# Designing a minibinder against ribosomal protein uL10

The target is bacterial uL10, a protein of the large ribosomal subunit.

Target sequence: MIKSEKEELIKELNEKFARAQTAIVAEFSKLNVETVTKLRKKFRDGKVDYKVLKNTLAKRAAKGTPVEVIAEDFVGPVAIAISYDDVVAPAKILTDFIKDLETIKVRSASVQGRRVNAEGVKALAKMPGLPELRAQLLGMLNQPAGKLVRTIAAPGSQLARVLQANVDKQQPK

The binder is a minibinder of 78 residues with three helices.

Starting sequence: SDKELYEIMIGKAILFLRMLNKKQPEGSKDFDEIEALIDLFILLQNQVDEGEMNEEFVEQFMNVMRSLMRLARRVARQ

Here is the predicted structure of the unmutated complex.
């Protein structure tokens, strides 16, 4: 890859990293083609942008973006899973996929610009995804009005606070 | 040196796979398998760049190379 091609790739990656809601770095060992193919399909079906990158290019592309907080983790045999809208999807998909595997381990994540460790990624995976939240809200709106008002006030308030806290922590220090 | 040899072999493998994948319908079984092989070679490339070429690396490199050769033979027969 010549220098001008590398600079174009870095620019493209930088633009993607700037839009990232959640980016997770996972460490791989002893993978085969079948497992990688299945993983790629799972992420594609869940609309998560999954990439294996040259670590030096990824570090450069991460500068000035929410992903910068995990740039130090672009070392060794790692891949990145990026979601541009669903905060929870990459955590949920990856956690479910690796549940019985020793060959893939979560290293760290950027959640709206905040660095999160492997335990935090597991916790994020337990939250309803944005499509699930949408479906839950729509289901509530089809209920009788009085019951609906009480239901929305209680659970939506908690979820909105969690989502807002994540957005507030995206700002770089 | 062993590092330079792995760098050359991995680089050529990635270029070959990218050229081969230009001829595959996007979303086909062969397209997806080639993309997965490219991923595996990039993972190995990062290990070589960082000097992590232990016995486990060598074993993984050989396994990925075997998968490449099997895929190449399958595609050549089509």
């Amino acid at each position: 890859m010549i220098k001008s091609e590398k600079e174009e790739l870095i620019k493209e990656l930088n633009e993607k990293f700037a839009r990232a809601q959640t980016a997770i770095v996972a460490e791989f060992s002893k993978l085969n083609v079948e497992t990688v193919t299945k993983l790629r399909k799972k992420f594609r079906d869940g609309k998560v942008d999954y990439k294996v990158l040259k670590n030096t290019l990824a570090k450069r592309a991460a500068k000035g973006t929410p992903v910068e907080v995990i740039a130090e983790d672009f070392v060794g045999p790692v891949a990145i899973a990026i979601s541009y809208d669903d905060v929870v999807a990459p955590a949920k998909i990856l956690t479910d996929f690796i549940k019985d595997l020793e060959t893939i381990k979560v290293r760290s994540a950027s959640v709206q610009g905040r660095r999160v460790n492997a335990e935090g990624v597991k916790a994020l995976a337990k939250m309803p995804g944005l499509p699930e939240l949408r479906a839950q809200l729509l289901g509530m709106l089809n209920q009788p009005a009085g019951k609906l008002v009480r239901t929305i006030a209680a659970p939506g308030s908690q979820l909105a606070r969690v989502l807002q806290a994540n957005v507030d922590k995206q700002q770089p220090k | 040196s062993d590092k330079e040899l792995y760098e050359i072999m991995i680089g050529k493998a990635i270029l070959f796979l990218r050229m081969l994948n230009k001829k595959q319908p996007e979303g086909s079984k062969d397209f997806d398998e080639i993309e997965a092989l490219i991923d595996l070679f990039i993972l190995l490339q990062n290990q070589v760049d960082e000097g992590e070429m232990n016995e486990e690396f060598v074993e993984q490199f050989m396994n990925v190379m075997r998968s490449l050769m099997r895929l190449a033979r399958r595609v050549a027969r089509q």

The site includes the target's helical residues V33, V36, T37, R40, R44 and N55, strand residues such as F28 and V78, and loops around positions 29–32, 52–54 and 74–77. The binder faces it mainly with helix 2.

All structures and binding changes here are computed predictions, and none has been checked by measurement. Each variant is made from, and compared with, the template, meaning the best design up to that point. Mutations always refer to the binder.

## Helix 2 and the surface from V33 to L53

How does D39Q+S67E rate as a change to the binder? It is predicted to harm binding. The binder's D39, in helix 2, lies against the target's V36, R40 and V52 and forms a salt bridge with R40. Glutamine keeps those neighbors and reaches Y50, but has no charge to pair with arginine. In helix 3, E67 rests on the target's V33, which serine only grazed. The lost salt bridge is a plausible cause, although the two mutations cannot be separated here. The starting design remains the template.

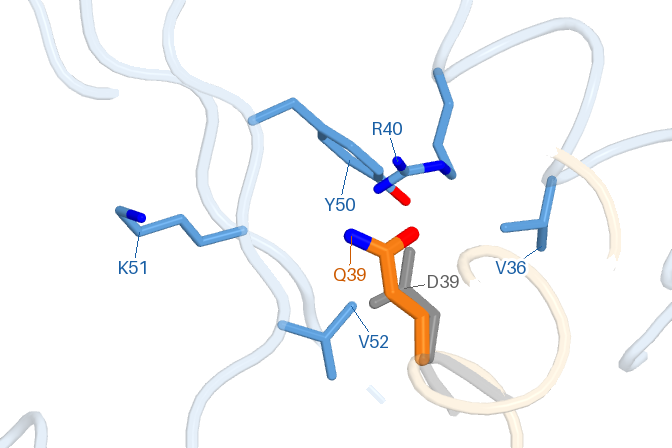
D39Q beside the target's V36, R40, Y50 and V52, with the old side chain in gray, the new one in orange and target residues in blue. The close-ups each come from a single predicted structure, whose polar contacts are dashed; the text counts only contacts that most of the models share.

Does F31W weaken binding? No, predicted binding looks unaffected. The binder's F31, in helix 2, has no lasting contact with the target, and tryptophan only brushes the target's R40 and R44. An aromatic ring can stack against arginine, but this one seems too peripheral to benefit. The template keeps F31.

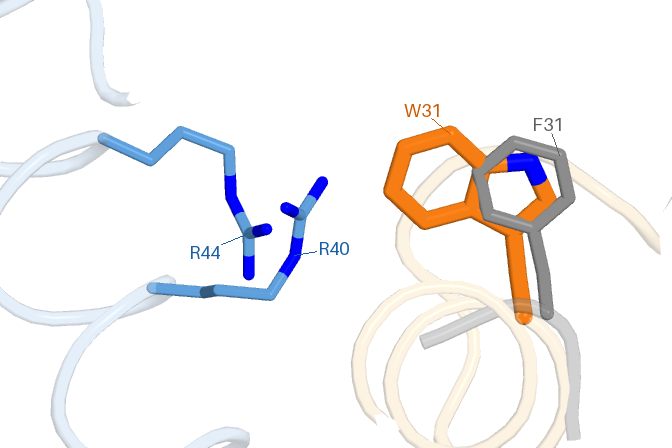
F31W with the target's R40 and R44.

Does I14L+I42T bring about stronger binding than the template's? No, the two are predicted to bind about equally. Position 14, in helix 1, stays clear of the target with either residue. At position 42, in helix 2, threonine touches the target's V52 and L53 just as isoleucine does. Both side chains branch close to the backbone, which may let the smaller, more polar one stand in. Neither mutation is kept.

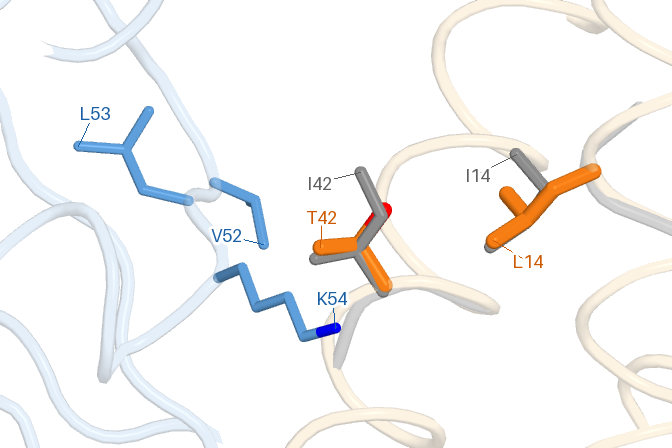
I42T and I14L, with the target's V52, L53 and K54.

Could L40R+L43Q boost affinity for the target? No, it is predicted to reduce affinity sharply. Both leucines sit in the middle of helix 2. The binder's L40 nestles among the target's L31, N32, V33 and V36, while L43 meets F28, V52, P77 and V78. The variant cannot be placed reliably on the target, so there are no new contacts to read. Burying charged and polar groups on this largely nonpolar surface is probably costly, but either mutation could be responsible. Both leucines stay.

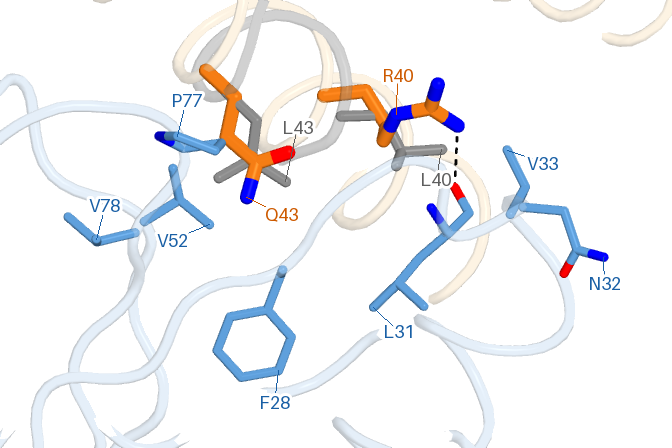
L43Q and L40R, with the target's F28, L31, N32, V33, V52, P77 and V78.

Is L37K bad news for binding? Yes, the prediction is for weaker binding. The binder's L37, in helix 2, leans on the target's V33, and lysine does too. Elsewhere, the binder's E33 gains contact with the target's T37, while D39 loses its packing against the target's R40. Lysine's hydrocarbon stem can cover a valine, but its charged tip likely suits that neighbor less than leucine does. The template is unchanged.

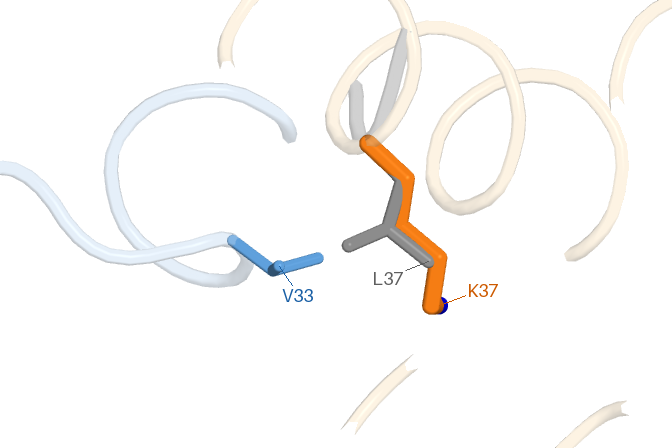
L37K next to the target's V33.

## Helices 2 and 3 along the S29–V36 stretch and P77

Which way does affinity move with E56K? In the prediction, it stays put. The binder's E56, in helix 3, lies against the target's K30, whereas lysine hydrogen bonds to the backbone of S29. The binder's Q60 moves its hydrogen bond from the target's L31 backbone to that of S29, and the binder's N46 adds one to the target's N55. This edge apparently accepts either charge by rearranging its polar contacts. E56 is retained.

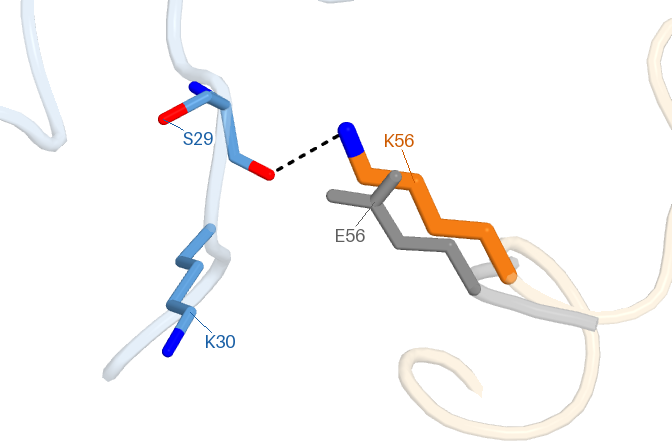
E56K with the target's S29 and K30.

How does L40I rate as a modification? It is most likely harmful to binding, according to the prediction. Isoleucine retains the target's N32, V33 and V36 as neighbors but loses L31. It is as large and as nonpolar as leucine, yet branches nearer the backbone, so the result suggests that shape matters in this pocket. Leucine stays.

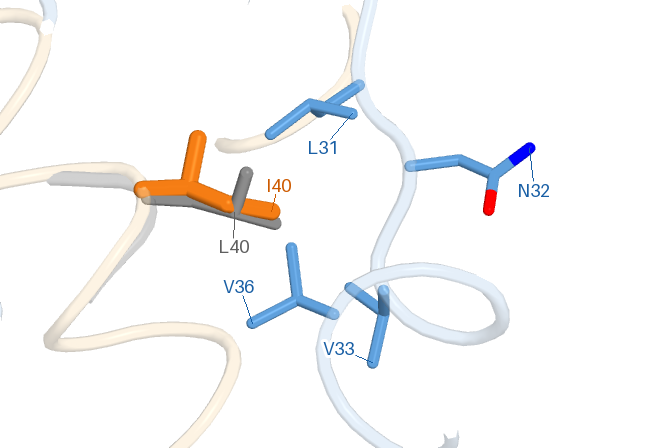
L40I among the target's L31, N32, V33 and V36.

Does A36L+E50N weaken binding? Yes, predicted binding falls a long way. The binder's small A36 fits against the target's V36 and T37. At the far end of helix 2, E50 touches the target's V75 and hydrogen bonds to N55 and the G76 backbone. No trustworthy bound arrangement emerges for the variant. Leucine may be too bulky for alanine's space, and asparagine may be too short for glutamate's partners, but their effects cannot be told apart. Neither is carried forward.

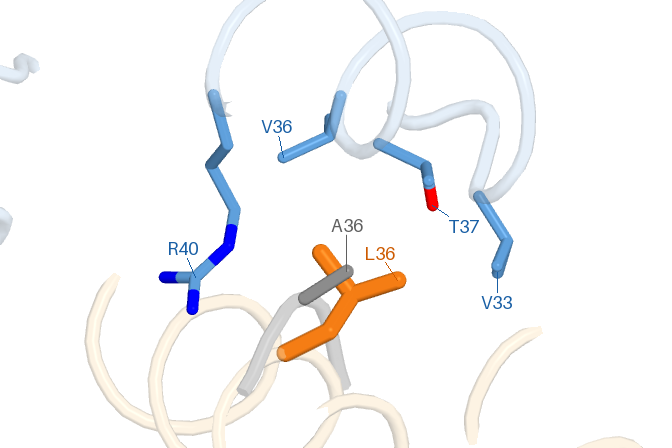
A36L with the target's V33, V36, T37 and R40.

Does Q47W give stronger binding than the template? No, binding is predicted to weaken. The binder's Q47, in helix 2, rests on the target's P77. Aromatic rings often stack well on proline, but this tryptophan makes no consistent contact with the target. It may be too large to settle where glutamine sits, and a new contact between the binder's S67 and the target's V33 evidently does not compensate. The mutation is dropped.

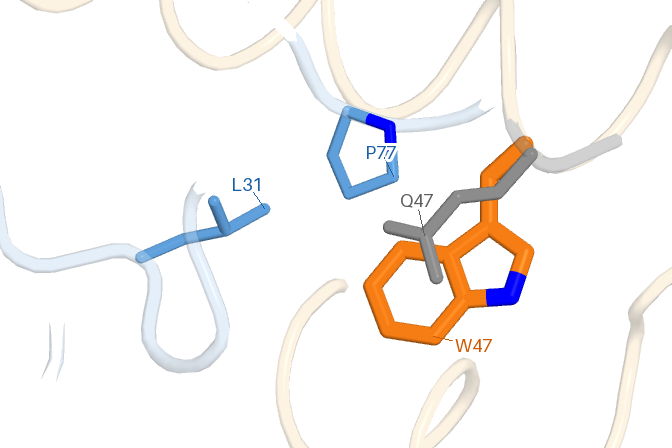
Q47W with the target's L31 and P77.

Could D39W boost affinity? No, the computed affinity drops. Like glutamine earlier, tryptophan touches the target's V36, R40, Y50 and V52 but gives up the salt bridge with R40. The binder's L43 also loses contact with the target's F28. Both uncharged replacements appear in poorer variants, which suggests that the charge pair is worth more than reaching Y50. D39 remains.

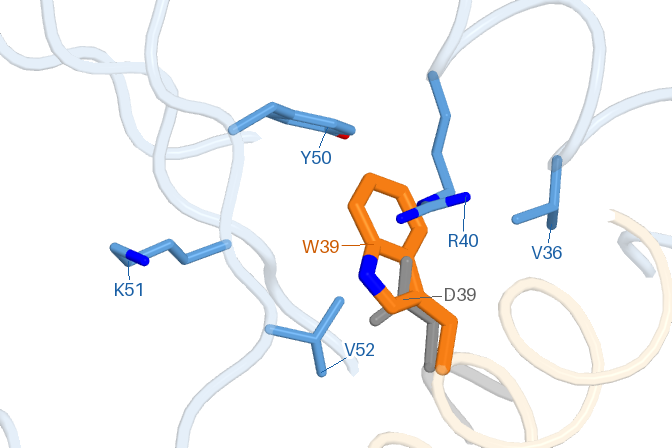
D39W beside the target's V36, R40, Y50 and V52.

## The binder's loop and the middle of the interface

Is E52M bad news for binding? No, it is predicted to be good news. The binder's E52, in the loop between helices 2 and 3, has no regular partner on the target. Methionine lies against the target's G76. The binder's N46 also gains a hydrogen bond to the target's N55, while D39 loses touch with the target's V36. Glycine leaves its backbone exposed, and a flexible nonpolar side chain can cover it, which may explain the gain. This variant becomes the template.

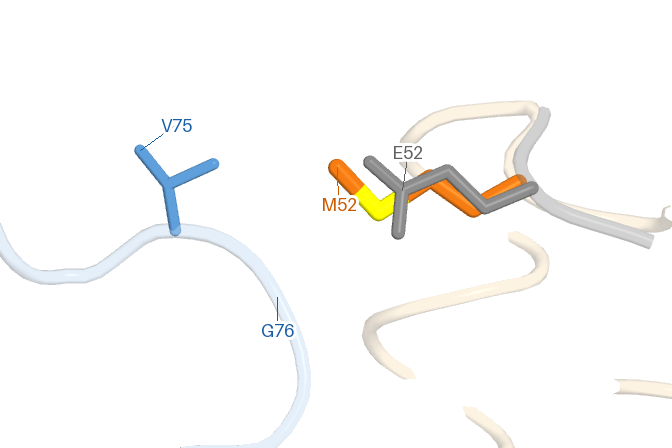
E52M with the target's V75 and G76.

In which direction does N46Y move affinity? Steeply downward, by prediction. The binder's N46, in helix 2, touches the target's K54 and N55 and hydrogen bonds to the backbone of L53 and N55, as well as to the N55 side chain. With tyrosine, the model finds no dependable way to seat the binder. Asparagine's compact amide both donates and accepts hydrogen bonds at close range, and a long aromatic side chain probably can neither fit nor replace them. N46 is kept.

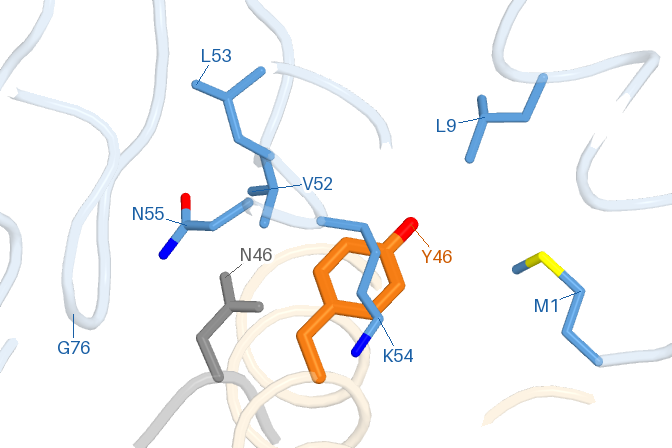
N46Y with the target's V52, L53, K54, N55 and G76.

How does I42L rate as a change? It is most likely beneficial to binding, as modelled. The binder's I42 touches the target's V52 and L53, while leucine touches only V52. The binder's L40 gains contact with the target's N32, as seen in the starting design, and N46 loses contact with K54. These shifts do not clearly explain the gain. Leucine favors a helix more than isoleucine or threonine does, which may contribute. I42L joins E52M in the template.

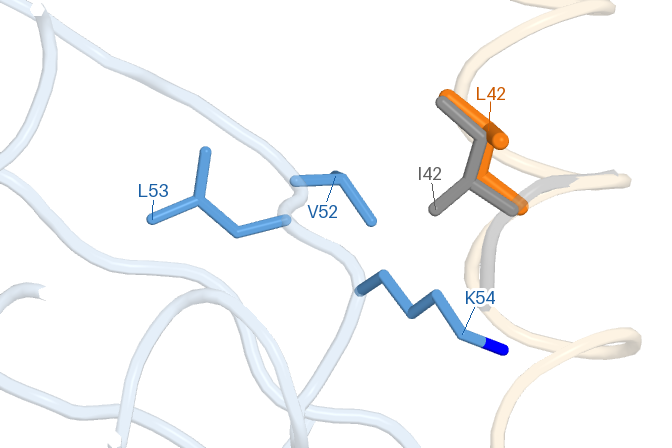
I42L with the target's V52, L53 and K54.

Does L40W weaken binding? Yes, and the predicted loss is large. Tryptophan still meets the target's L31, N32 and V33, but no longer V36. Its broad, rigid ring probably cannot settle into the space that leucine fills. Together with L40I, this suggests that a nonpolar side chain is not enough here unless its size and shape also fit. The template keeps L40.

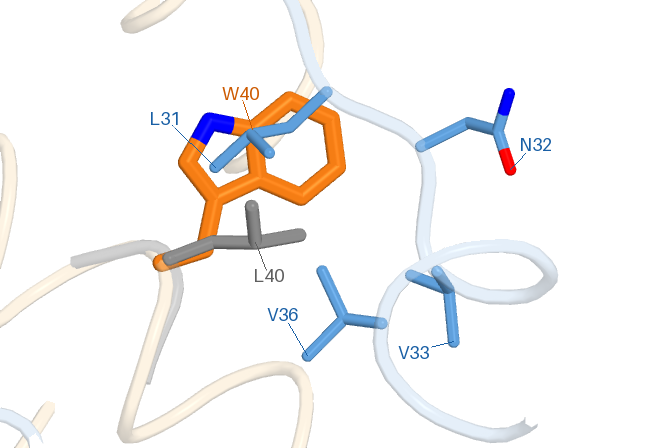
L40W among the target's L31, N32, V33 and V36.

## Around P77, R40 and N55

Does Q47V+Q60W bring about stronger binding than the template's? Yes, stronger binding is predicted. Valine preserves position 47's contact with the target's P77. In helix 3, the binder's Q60 touches the target's K30 and hydrogen bonds to the L31 backbone. Tryptophan keeps both interactions and spreads across F28, S29, L31 and P77. Its ring NH can donate a hydrogen bond as glutamine does, while its flat face covers more surface. That makes Q60W a plausible source of the gain, though neither mutation is tested alone. Both enter the template.

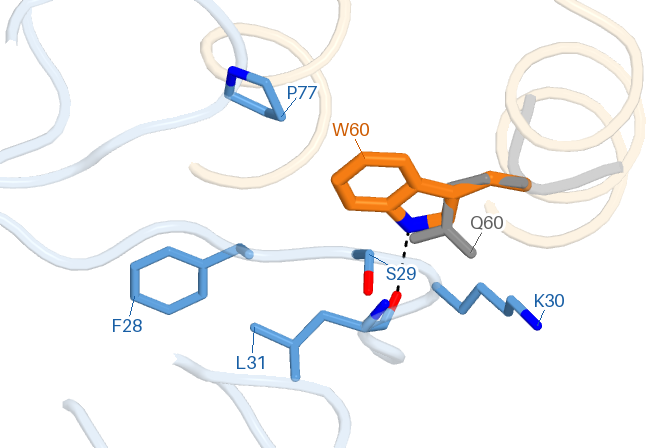
Q60W with the target's F28, S29, K30, L31 and P77.

Could A36E+V47F boost affinity? No, a large reduction is predicted. The template's A36 sits against the target's V36 and T37, and its V47 against P77. The variant's position on the target is too uncertain to yield contacts. Both mutations add bulk, and glutamate also brings charge to a snug spot. Crowding would fit the earlier variants containing A36L and Q47W, but the blame cannot be divided. The template stays as it is.

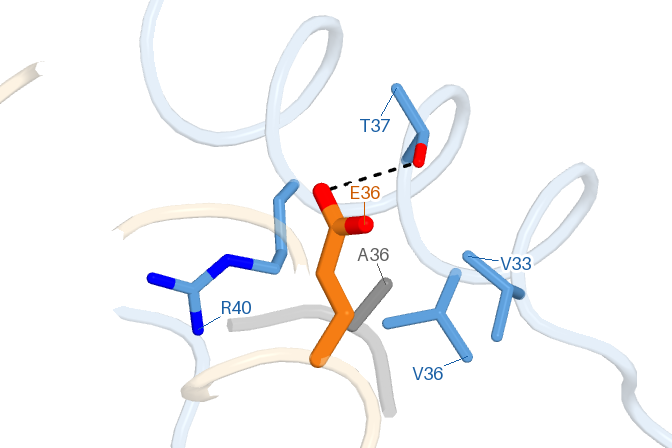
A36E with the target's V33, V36, T37 and R40.

Is E35D bad news for binding? It is predicted to be neither good nor bad. The binder's E35, in helix 2, forms a salt bridge with the target's R40. The shorter aspartate keeps that bridge and also lies against the arginine. A long, flexible partner like arginine can probably adjust to either acid. E35 stays.

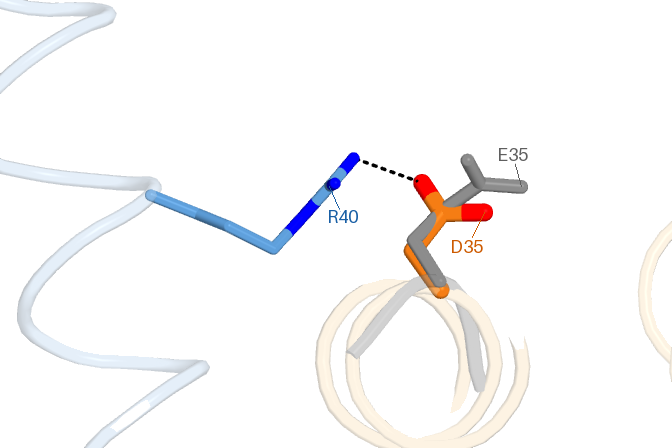
E35D beside the target's R40.

Which way does affinity move with E50L? The predicted direction is downward. Leucine keeps the contact with the target's V75 but cannot make glutamate's hydrogen bonds to N55 and the G76 backbone. The binder's W60 also loses its packing against the target's F28 and L31, while E56 gains a salt bridge with K30. The missing hydrogen bonds probably help hold this end of helix 2 in place. The mutation is not adopted.

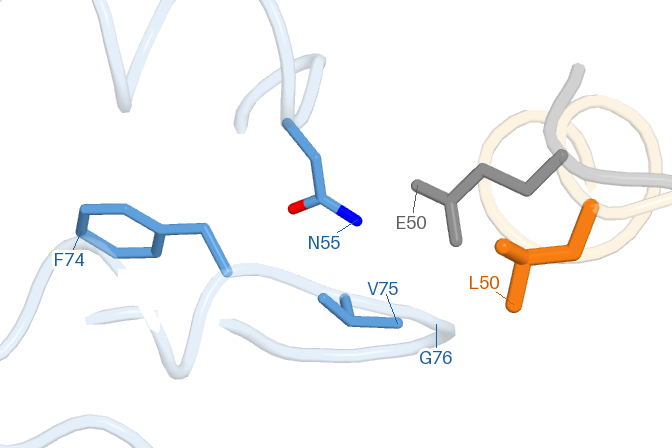
E50L with the target's N55, F74, V75 and G76.

## The whole interface

The best design overall carries I42L+Q47V+E52M+Q60W. It is predicted to bind far better than the starting design, and its interface is modelled with confidence.

Final sequence: SDKELYEIMIGKAILFLRMLNKKQPEGSKDFDEIEALIDLFLLLQNVVDEGMMNEEFVEWFMNVMRSLMRLARRVARQ

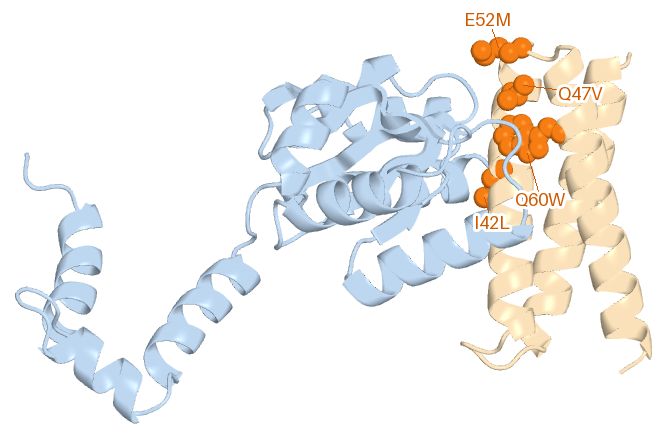
The final complex, with the target in pale blue, the binder in pale orange and side chains that differ from the start as orange spheres.

The predictions favor a closely fitted nonpolar center on helix 2. Binder position 40 prefers leucine against the target's L31, V33 and V36, and position 37 prefers leucine to lysine beside V33. Leucine also does best of the residues tried at 42. The binder's L43 and small A36 look worth preserving, though they are only changed in paired mutations.

Around that center, the predictions favor specific polar partners. The binder's D39 and an acid at 35 pair with the target's R40, while N46 and E50 hydrogen bond to N55 and nearby backbone. The final model also has salt bridges from the binder's D32 and D49 to the target's R44 and K54, which no variant tests.

At the edges, the favored binder has methionine at 52 over the target's G76, and tryptophan at 60 across the F28–L31 stretch together with a compact valine at 47 on P77. The predictions argue against large aromatic rings at binder positions 39, 40, 46 and 47, added bulk at 36, charge in the nonpolar center, and giving up the salt bridge at 39 or the hydrogen bonds at 50.